# Reshaping a minibinder against the phosphocarrier protein HPr

The target was HPr from Eubacteriales: MVSRCATVAHPQGLHMRPAQILVNAMGKYPCEVTILTEGRQINGKSILSVLSACIRQGSEIEIRCSGEEEQAALEEAAALI

The starting design was a helical minibinder of 71 residues: SRRARYRRLARRVLDRLEREGEIDLERLRRNEQLFTERMMERALRYFGEPDPELQEEFLSIFAQVVLERLQ

Predicted starting complex, target first:
């Protein structure tokens, strides 16, 4: 398991378009991808879960990847925030 | 509160979309990514508010309501 804290840079947060880009990219990895924000654990491979979190610009999140290809998944997820 | 009002509205909108056949929760369970964008576009038509910040707030609450229905 690997993890990294990141600050959301998107001007309108993880709204529909950047959320879809992130979730699509994470779908290609076999590892689990979890986003931790405000004490909640969110499935990073579920577009509904990501949208339900209302992650705004400047939000601090933790991206956690566990399993095969976990480091590659973490690096790509962090780049897409 | 606005959050409470949007939650009540989101439930009504979801009920209407299901009743009118504009969404299919079984298909959504099987392939979230294929159907979510269309569902959100349809929900925004019923929401009716042009302000993008309010639209984002509504859609977040709507996503929460949909997740609850899927469980």
């Amino acid at each position: 398991m690997v993890s990294r804290c990141a600050t959301v840079a998107h001007p309108q947060g993880l709204h529909m378009r950047p959320a879809q880009i992130l979730v699509n990219a994470m779908g290609k990895y076999p590892c689990e991808v979890t986003i931790l924000t405000e004490g909640r654990q969110i499935n990073g491979k579920s577009i509904l879960s990501v949208l339900s979190a209302c992650i705004r610009q400047g939000s601090e999140i933790e991206i956690r990847c566990s399993g095969e290809e976990e480091q590659a998944a973490l690096e790509e997820a962090a780049a897409l925030i | 509160s606005r959050r409470a009002r949007y939650r009540r509205l989101a439930r009504r909108v979801l009920d209407r979309l299901e009743r009118e056949g504009e969404i299919d929760l079984e298909r959504l369970r099987r392939n979230e990514q294929l159907f979510t964008e269309r569902m959100m576009e349809r929900a925004l038509r019923y929401f009716g508010e042009p302000d993008p910040e309010l639209q984002e707030e509504f859609l977040s609450i709507f996503a929460q309501v949909v997740l609850e229905r899927l469980q």

The site on HPr included the helical residues Met16, Arg17, Gln20 and Asn24, and a second helical stretch bearing Ile47, Leu48, Leu51 and Ser52. Loops supplied Gln12, His15, Ser46, Cys54 and Arg56. The binder approached mainly with its fourth helix and the loop between its second and third helices.

All structures here were modeled, and every verdict on binding is a computed prediction, not a measurement. Each round mutated the best binder so far, which we will call the reference.

## The loop and its neighboring helices

Round 1 combined Glu32→Met, Glu37→Tyr and Leu67→Lys, for a large predicted loss. The loop residue Glu32 had hydrogen-bonded to HPr's Ser46 and to the backbone of its Ile47 and Leu48. Methionine cannot stand in for a carboxylate, and it merely rested against Leu48. Tyr37 added a contact with the target's Gln20, Lys67 brought a charge beside its greasy Leu48, and the binder shifted.

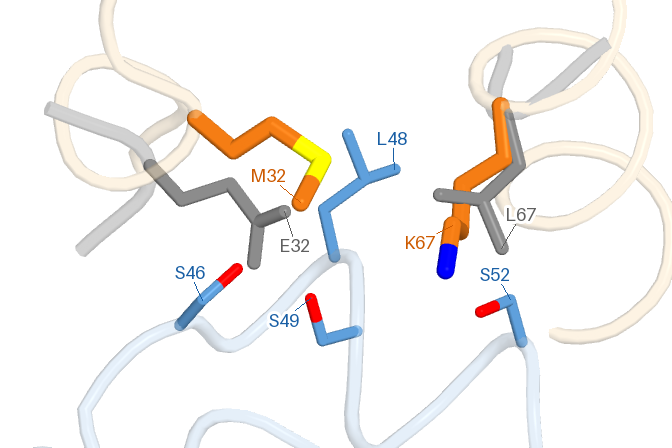
Glu32→Met and Leu67→Lys near target Ser46, Leu48 and Ser52, with the old binder laid onto the new pose, old side chains gray, new ones orange and target residues blue. Throughout, dashed lines are the polar contacts of just the one model drawn; a bond that most other predictions lack is treated as absent in the text.

Round 2, with Glu32→Thr, Glu37→Leu and Ser60→His, ranked far lower. Thr32 lost the glutamate's hydrogen bonds. On helix 4, Ser60 had bonded to the backbone of HPr's Leu51 and Ser52, whereas His60 lay against its Asn24. Leu37 moved from the target's Met16 to Leu51 and Ser52. The binder had settled in a different orientation altogether.

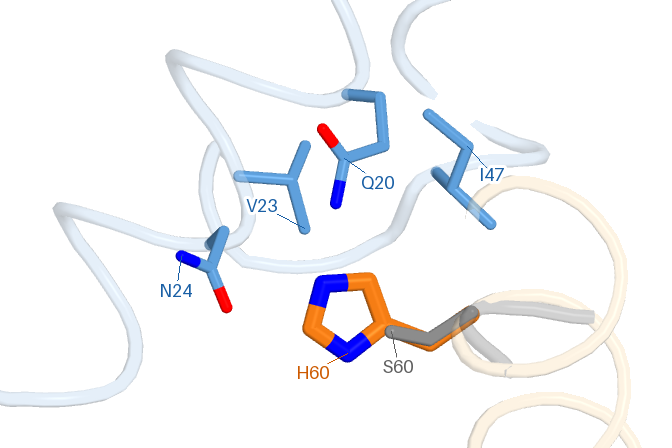
Ser60→His near target Gln20, Val23 and Asn24, with the old binder laid onto the new pose.

In round 3, Glu32→Arg, Leu67→Ala and Leu70→Val were computed to be strongly unfavorable. No reliable placement emerged, so we can reason only from what was removed. Position 32 had its charge reversed, and two leucines near HPr's Leu48 were shortened, although Leu70 had only grazed it.

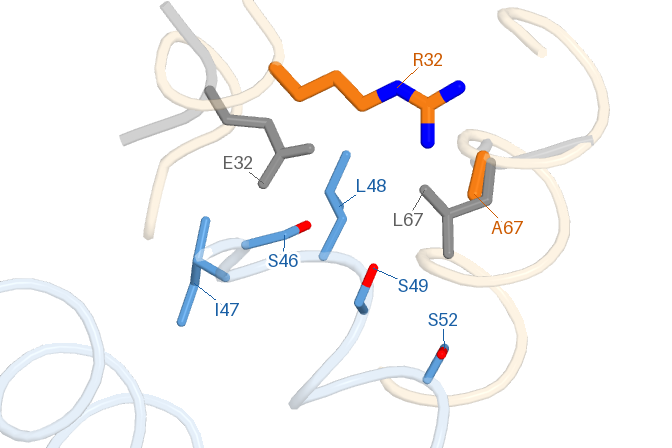
Glu32→Arg and Leu67→Ala near target Ser46, Ile47 and Leu48, with the variant laid onto the earlier pose.

Round 4 tried Arg11→Glu, Gln33→Ser and Val66→Ile, and ranked about level. Position 11 stayed away from the target, and Ile66 met HPr's Leu48 as valine had. Ser33 gave up contacts with the target's Val23 and Asn24, while the binder's Phe35 gained packing on Ile47, Leu48 and Leu51, perhaps in compensation. The starting design remained the reference.

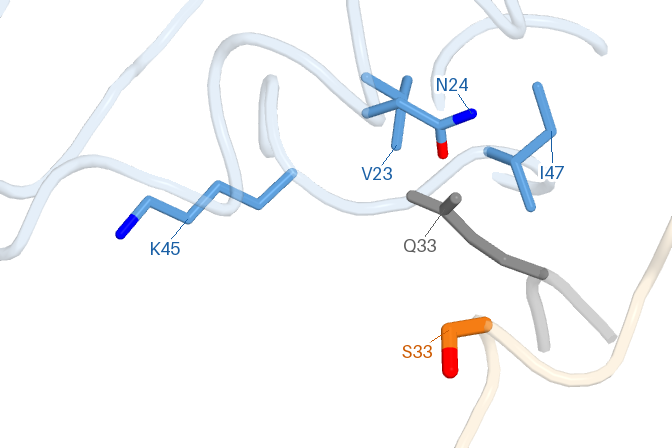
Gln33→Ser near target Val23, Asn24 and Lys45.

Leu28→Phe, Glu37→Thr and Met39→Ile, in round 5, also made little predicted difference. Phe28 and Ile39 both lost touch with HPr's Leu48. On helix 3, Thr37 exchanged packing on the target's Met16 for contact with Ile47 and a hydrogen bond to Gln20. The binder's Glu32 traded its backbone bonds for one to HPr's Ser49, so its exact partners seemed negotiable.

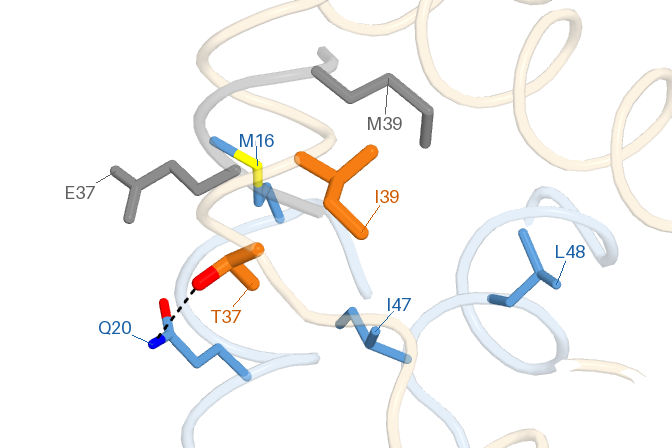
Glu37→Thr and Met39→Ile near target Met16, Gln20 and Leu48.

## Helix 4 and the His15 edge

Round 6 introduced Leu28→Arg, Glu56→Arg and Leu67→Tyr, and was predicted to bind far more weakly. The model could not place this variant with confidence. Both leucines had lain against HPr's Leu48, and Glu56 against its His15. A charge and a bulky phenol may have suited the Leu48 surface poorly.

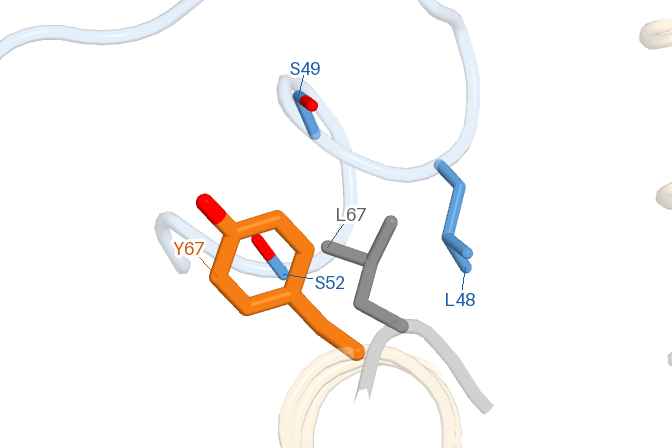
Leu67→Tyr near target Leu48, Ser49 and Ser52.

Round 7, with Glu32→Asp, Glu56→Ala and Ser60→Arg, was far inferior by the score. Aspartate kept the bond to HPr's Ser46 but, one carbon shorter, missed the backbone of Ile47 and Leu48. Ala56 hardly reached the target's His15. Arg60 bonded to the backbone of HPr's Gln12 instead of Leu51 and Ser52, and the binder shifted.

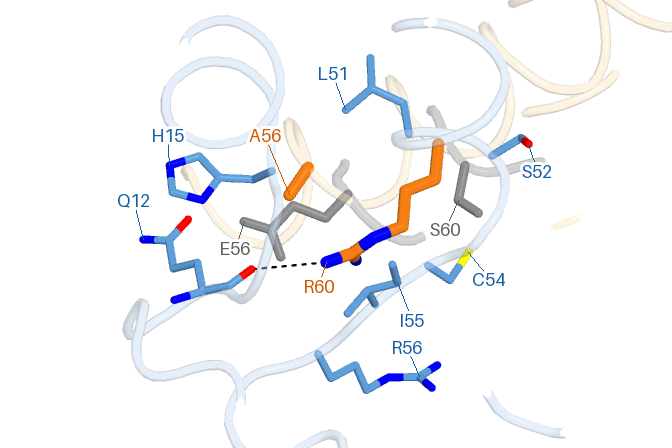
Ser60→Arg and Glu56→Ala near target Gln12, His15, Ser52 and Cys54.

In round 8, Leu34→Asn, Met39→Gln and Glu56→Leu gave a predicted gain. Neither Asn34 nor Gln39 made steady contact with the target. Leu56 lay on HPr's His15 as the glutamate had, and may have covered the ring without the cost of partly burying a charge. The binder's Phe35 also picked up the target's Ile47, Leu48 and Leu51, so the credit cannot be assigned. All three mutations entered the reference.

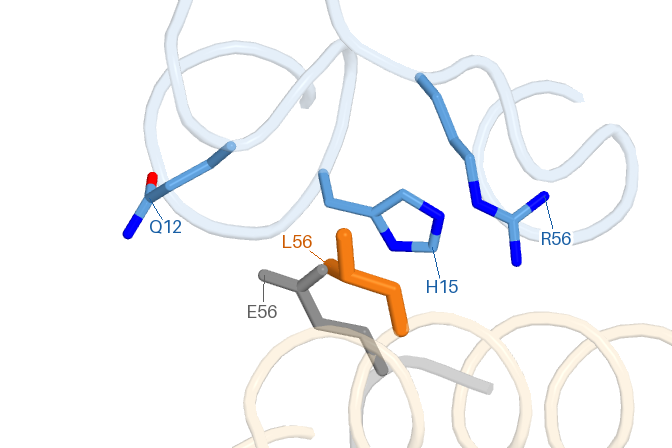
Glu56→Leu near target Gln12, His15 and Arg56.

Round 9 brought Glu37→Gln, Leu56→Phe and Leu59→Pro, and ranked far below this new reference. Glu37 had by now formed a salt bridge with HPr's Arg17, which neutral glutamine gave up for contact with Gln20. Phe56 packed on the target's Gln12 and made a backbone hydrogen bond with His15. Pro59 kept leucine's contact with HPr's Met16, but a proline probably strained helix 4.

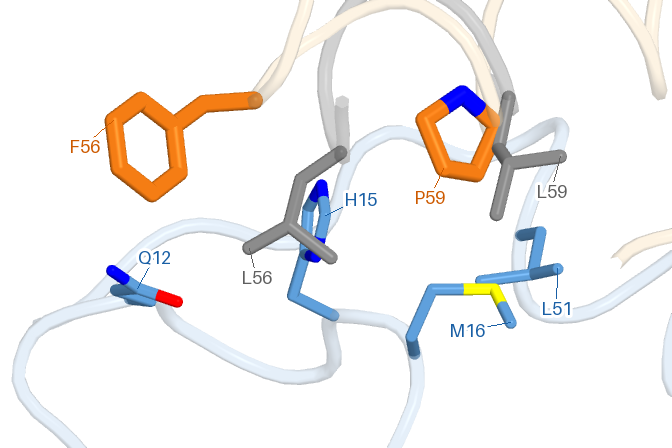
Leu56→Phe and Leu59→Pro near target Gln12, His15 and Met16, with the old binder laid onto the new pose.

A large predicted loss followed Leu56→Ala, Val66→Phe and Leu67→Arg in round 10. No dependable binding mode was found. Alanine offered less surface for HPr's His15, while the aliphatic pair that had met its Leu48 became a large ring and a charge. Any of these could have contributed.

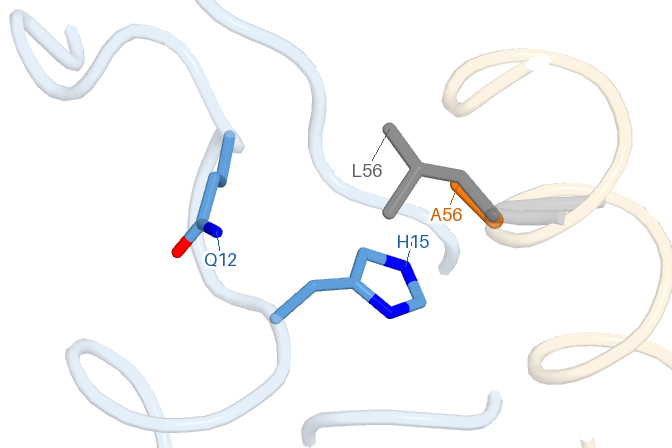
Leu56→Ala near target Gln12 and His15, with the variant laid onto the earlier pose.

## Polar contacts and the Leu48 face

Round 11 combined Glu32→Pro, Glu53→Leu and Leu56→Lys, and was computed to be highly unfavorable. Proline lost the hydrogen bonds to HPr's Ser46 and the backbone beyond it. Leu53 erased a salt bridge with the target's Arg56. Lys56 still lay on HPr's His15, but brought a positive charge to a region already flanked by arginines.

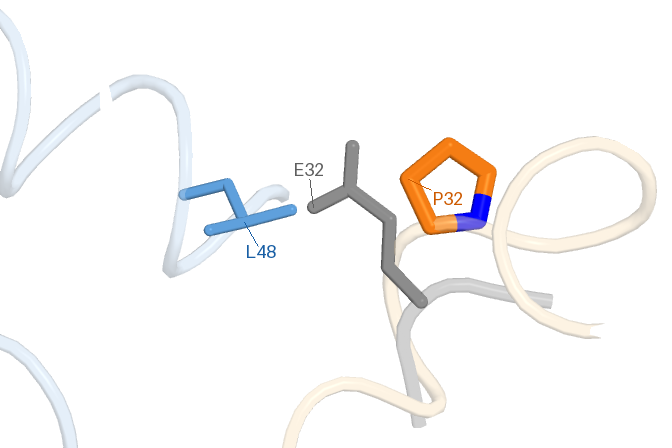
Glu32→Pro near target Leu48, with the old binder laid onto the new pose.

Round 12, with Glu37→Asp, Glu57→Tyr and Leu67→Val, ranked much lower. Asp37 kept its charge but lost the salt bridge to HPr's Arg17, presumably for lack of reach. Val67 still met the target's Leu48, with a smaller side chain less suited to a helix. Tyr57, like the glutamate before it, only brushed HPr's Cys54.

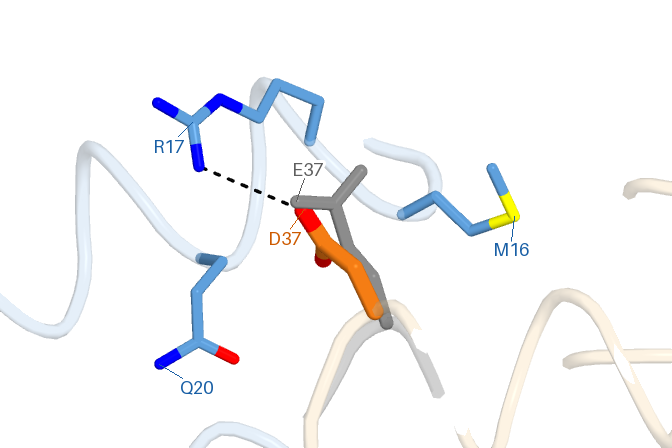
Glu37→Asp near target Met16, Arg17 and Gln20.

In round 13, Glu32→Ser, Glu57→Gln and Ala63→Val produced a steep predicted loss. The placement became uncertain. Position 57 had been peripheral, but Ala63 had nestled among HPr's Leu48, Leu51 and Ser52, where a branched side chain might not fit. Serine also lacked the charge and length of Glu32.

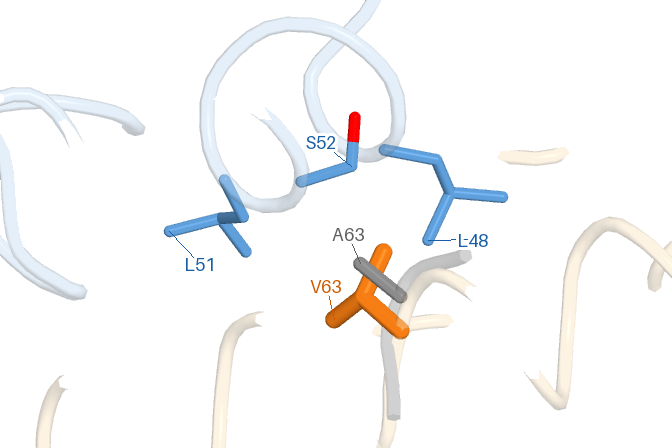
Ala63→Val near target Leu48, Leu51 and Ser52.

Round 14 tried Glu32→Phe, Thr36→Leu and Ala63→Ile, and was predicted to bind much more weakly. Again no trustworthy complex emerged. Thr36 had only skimmed HPr's Gln20, so crowding at position 63 and the lost carboxylate at 32 were likelier causes. Because both enlargements of Ala63 accompanied a Glu32 mutation, the two explanations could not be separated.

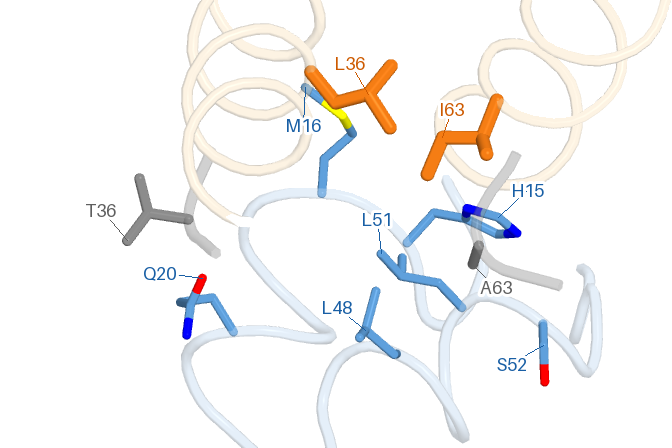
Ala63→Ile and Thr36→Leu near target Gln20, Leu48, Leu51 and Ser52, with the variant laid onto the earlier pose.

## Around Ser52 and Cys54

Round 15 made Glu53→Asp, Leu59→Ser and Ser60→Gly, and ranked higher. Locally, each mutation gave something up. Asp53 lost the salt bridge to HPr's Arg56, Ser59 left its Met16, and Gly60 lost the hydrogen bond to the backbone of its Ser52. However, the binder's Phe35 and Glu37 now packed on Met16, and its Gln33 bonded to the backbone of the target's Lys45. Smaller side chains may have let the binder settle more comfortably. This variant became the reference.

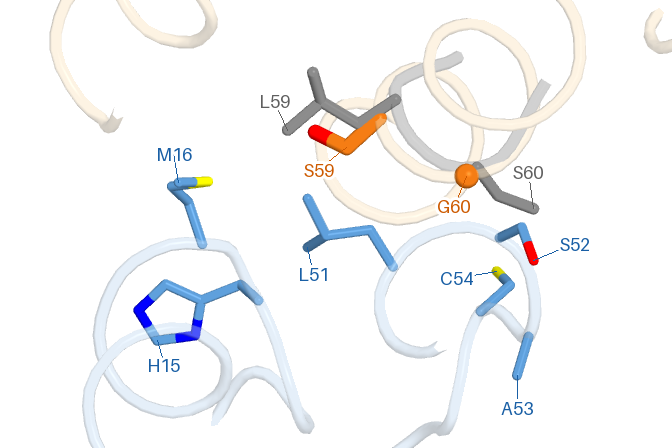
Ser60→Gly and Leu59→Ser near target Met16, Leu51 and Ser52.

Glu32→Asp, Glu57→Arg and Gly60→Glu made round 16 far inferior by the score. Glu60 gained a salt bridge with HPr's Arg56, while Arg57 made no steady contact. Asp32 kept the bond to the target's Ser46 but lost packing on Ser46 and Leu48. Elsewhere, the binder's Phe35 left HPr's Met16 and its Glu37 lost the bridge to Arg17, so one new ion pair came with several losses.

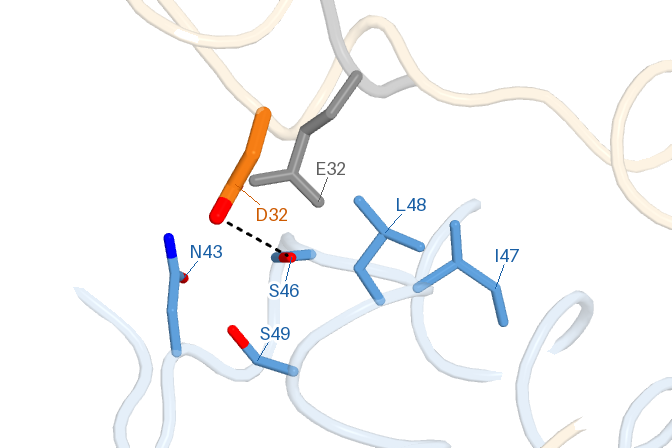
Glu32→Asp near target Ser46, Ile47 and Leu48.

Round 17, with Gln33→Ala, Leu54→Glu and Leu56→Met, was computed to be unfavorable. Ala33 dropped the backbone bond to HPr's Lys45, and binder position 54 stayed out of contact. Met56 still covered the target's His15 and Cys54, but exchanged Arg56 for Ile55. The binder's Pro52 also left HPr's Gln12, suggesting a looser fit along this edge.

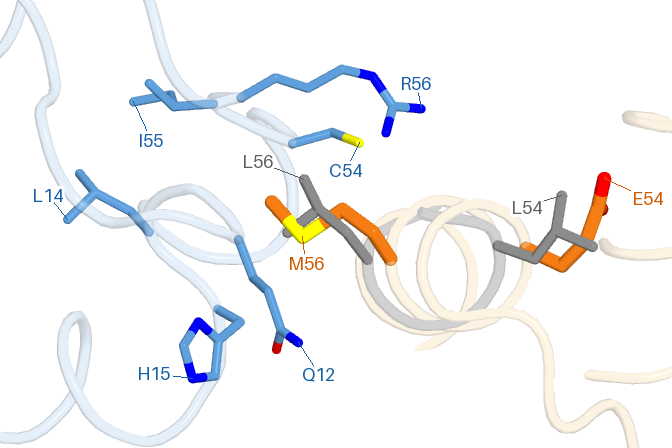
Leu56→Met and Leu54→Glu near target His15, Cys54, Ile55 and Arg56.

Round 18 introduced Asn34→Ala, Ser59→Gln and Gly60→Ser, with essentially no predicted change. Position 34 remained clear of the target. Gln59 bonded to the backbone of HPr's Met16, and Ser60 regained its bond to the backbone of Ser52. These additions did not raise the ranking, perhaps because they only replaced bonds to water. The reference stayed as it was.

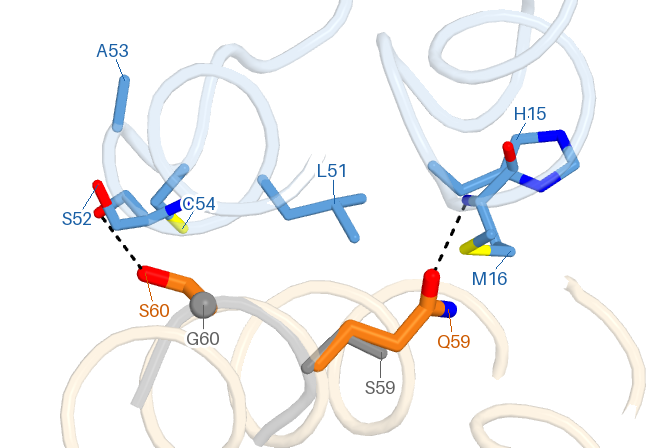
Gly60→Ser and Ser59→Gln near target Met16, Ser52 and Cys54.

In round 19, Leu28→Ile, Glu57→Tyr and Val66→Ile were predicted to tighten binding. Ile28 came lightly against HPr's Leu48, Ile66 packed on it as valine had, and Tyr57 grazed the target's Cys54. The binder's Glu32 recovered its bond to the backbone of HPr's Ile47, while its Gln33 lost the one to Lys45. These modest changes did not clearly explain the gain. Ile66 had already appeared in a level round and Tyr57 in a poor one, so the combination probably mattered. All three were kept.

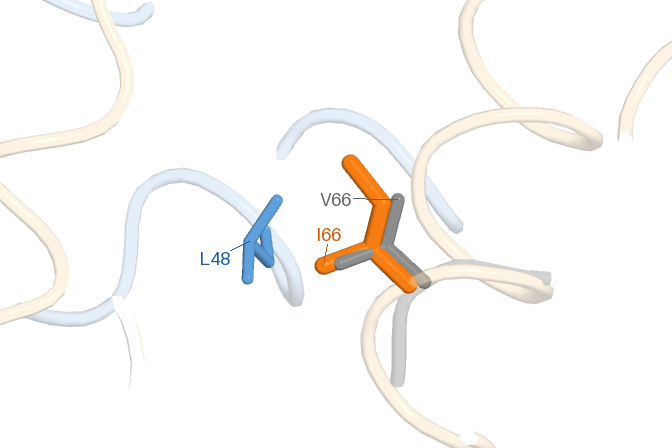
Val66→Ile near target Leu48.

## The interface as a whole

The best design was that of round 19, which also carried the mutations of rounds 8 and 15. It ranked far above the start and had a confidently modeled interface.

Its sequence was: SRRARYRRLARRVLDRLEREGEIDLERIRRNEQNFTERQMERALRYFGEPDPDLQLYFSGIFAQVILERLQ

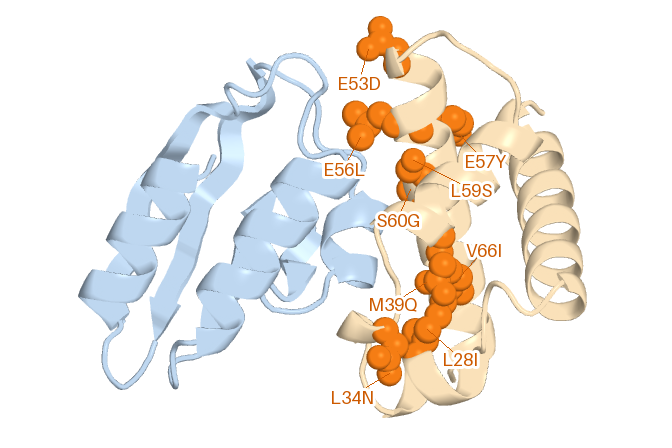
The final complex, with the target pale blue, the binder pale orange and the side chains that differ from the start as orange spheres.

Since mutations came in threes, the lessons are inferences. The predictions favored glutamate at binder position 32, long enough to reach both HPr's Ser46 and the backbone of Ile47 and Leu48. Every variant that replaced it ranked far lower, even with aspartate. They also favored a nonpolar surround for the target's Leu48, made of Phe35, Leu67, a small Ala63 and isoleucine or valine at 66.

The binder's Phe35, Glu37 and Met40 covered HPr's Met16, and Glu37 paired with its Arg17, although threonine at 37 was tolerated in an early round. Leucine was the preferred residue at binder position 56, against the target's His15, Cys54 and Arg56. The binder's Pro52 met HPr's Gln12, and its Gln64 bonded to the backbone of HPr's Ser52.

The predictions argued for keeping position 60 as small as glycine or serine. They argued against bulk at 63, proline in the middle of helix 4, positive charge at 56 or beside the target's Leu48, and any of the tested substitutes for Glu32 and Leu67.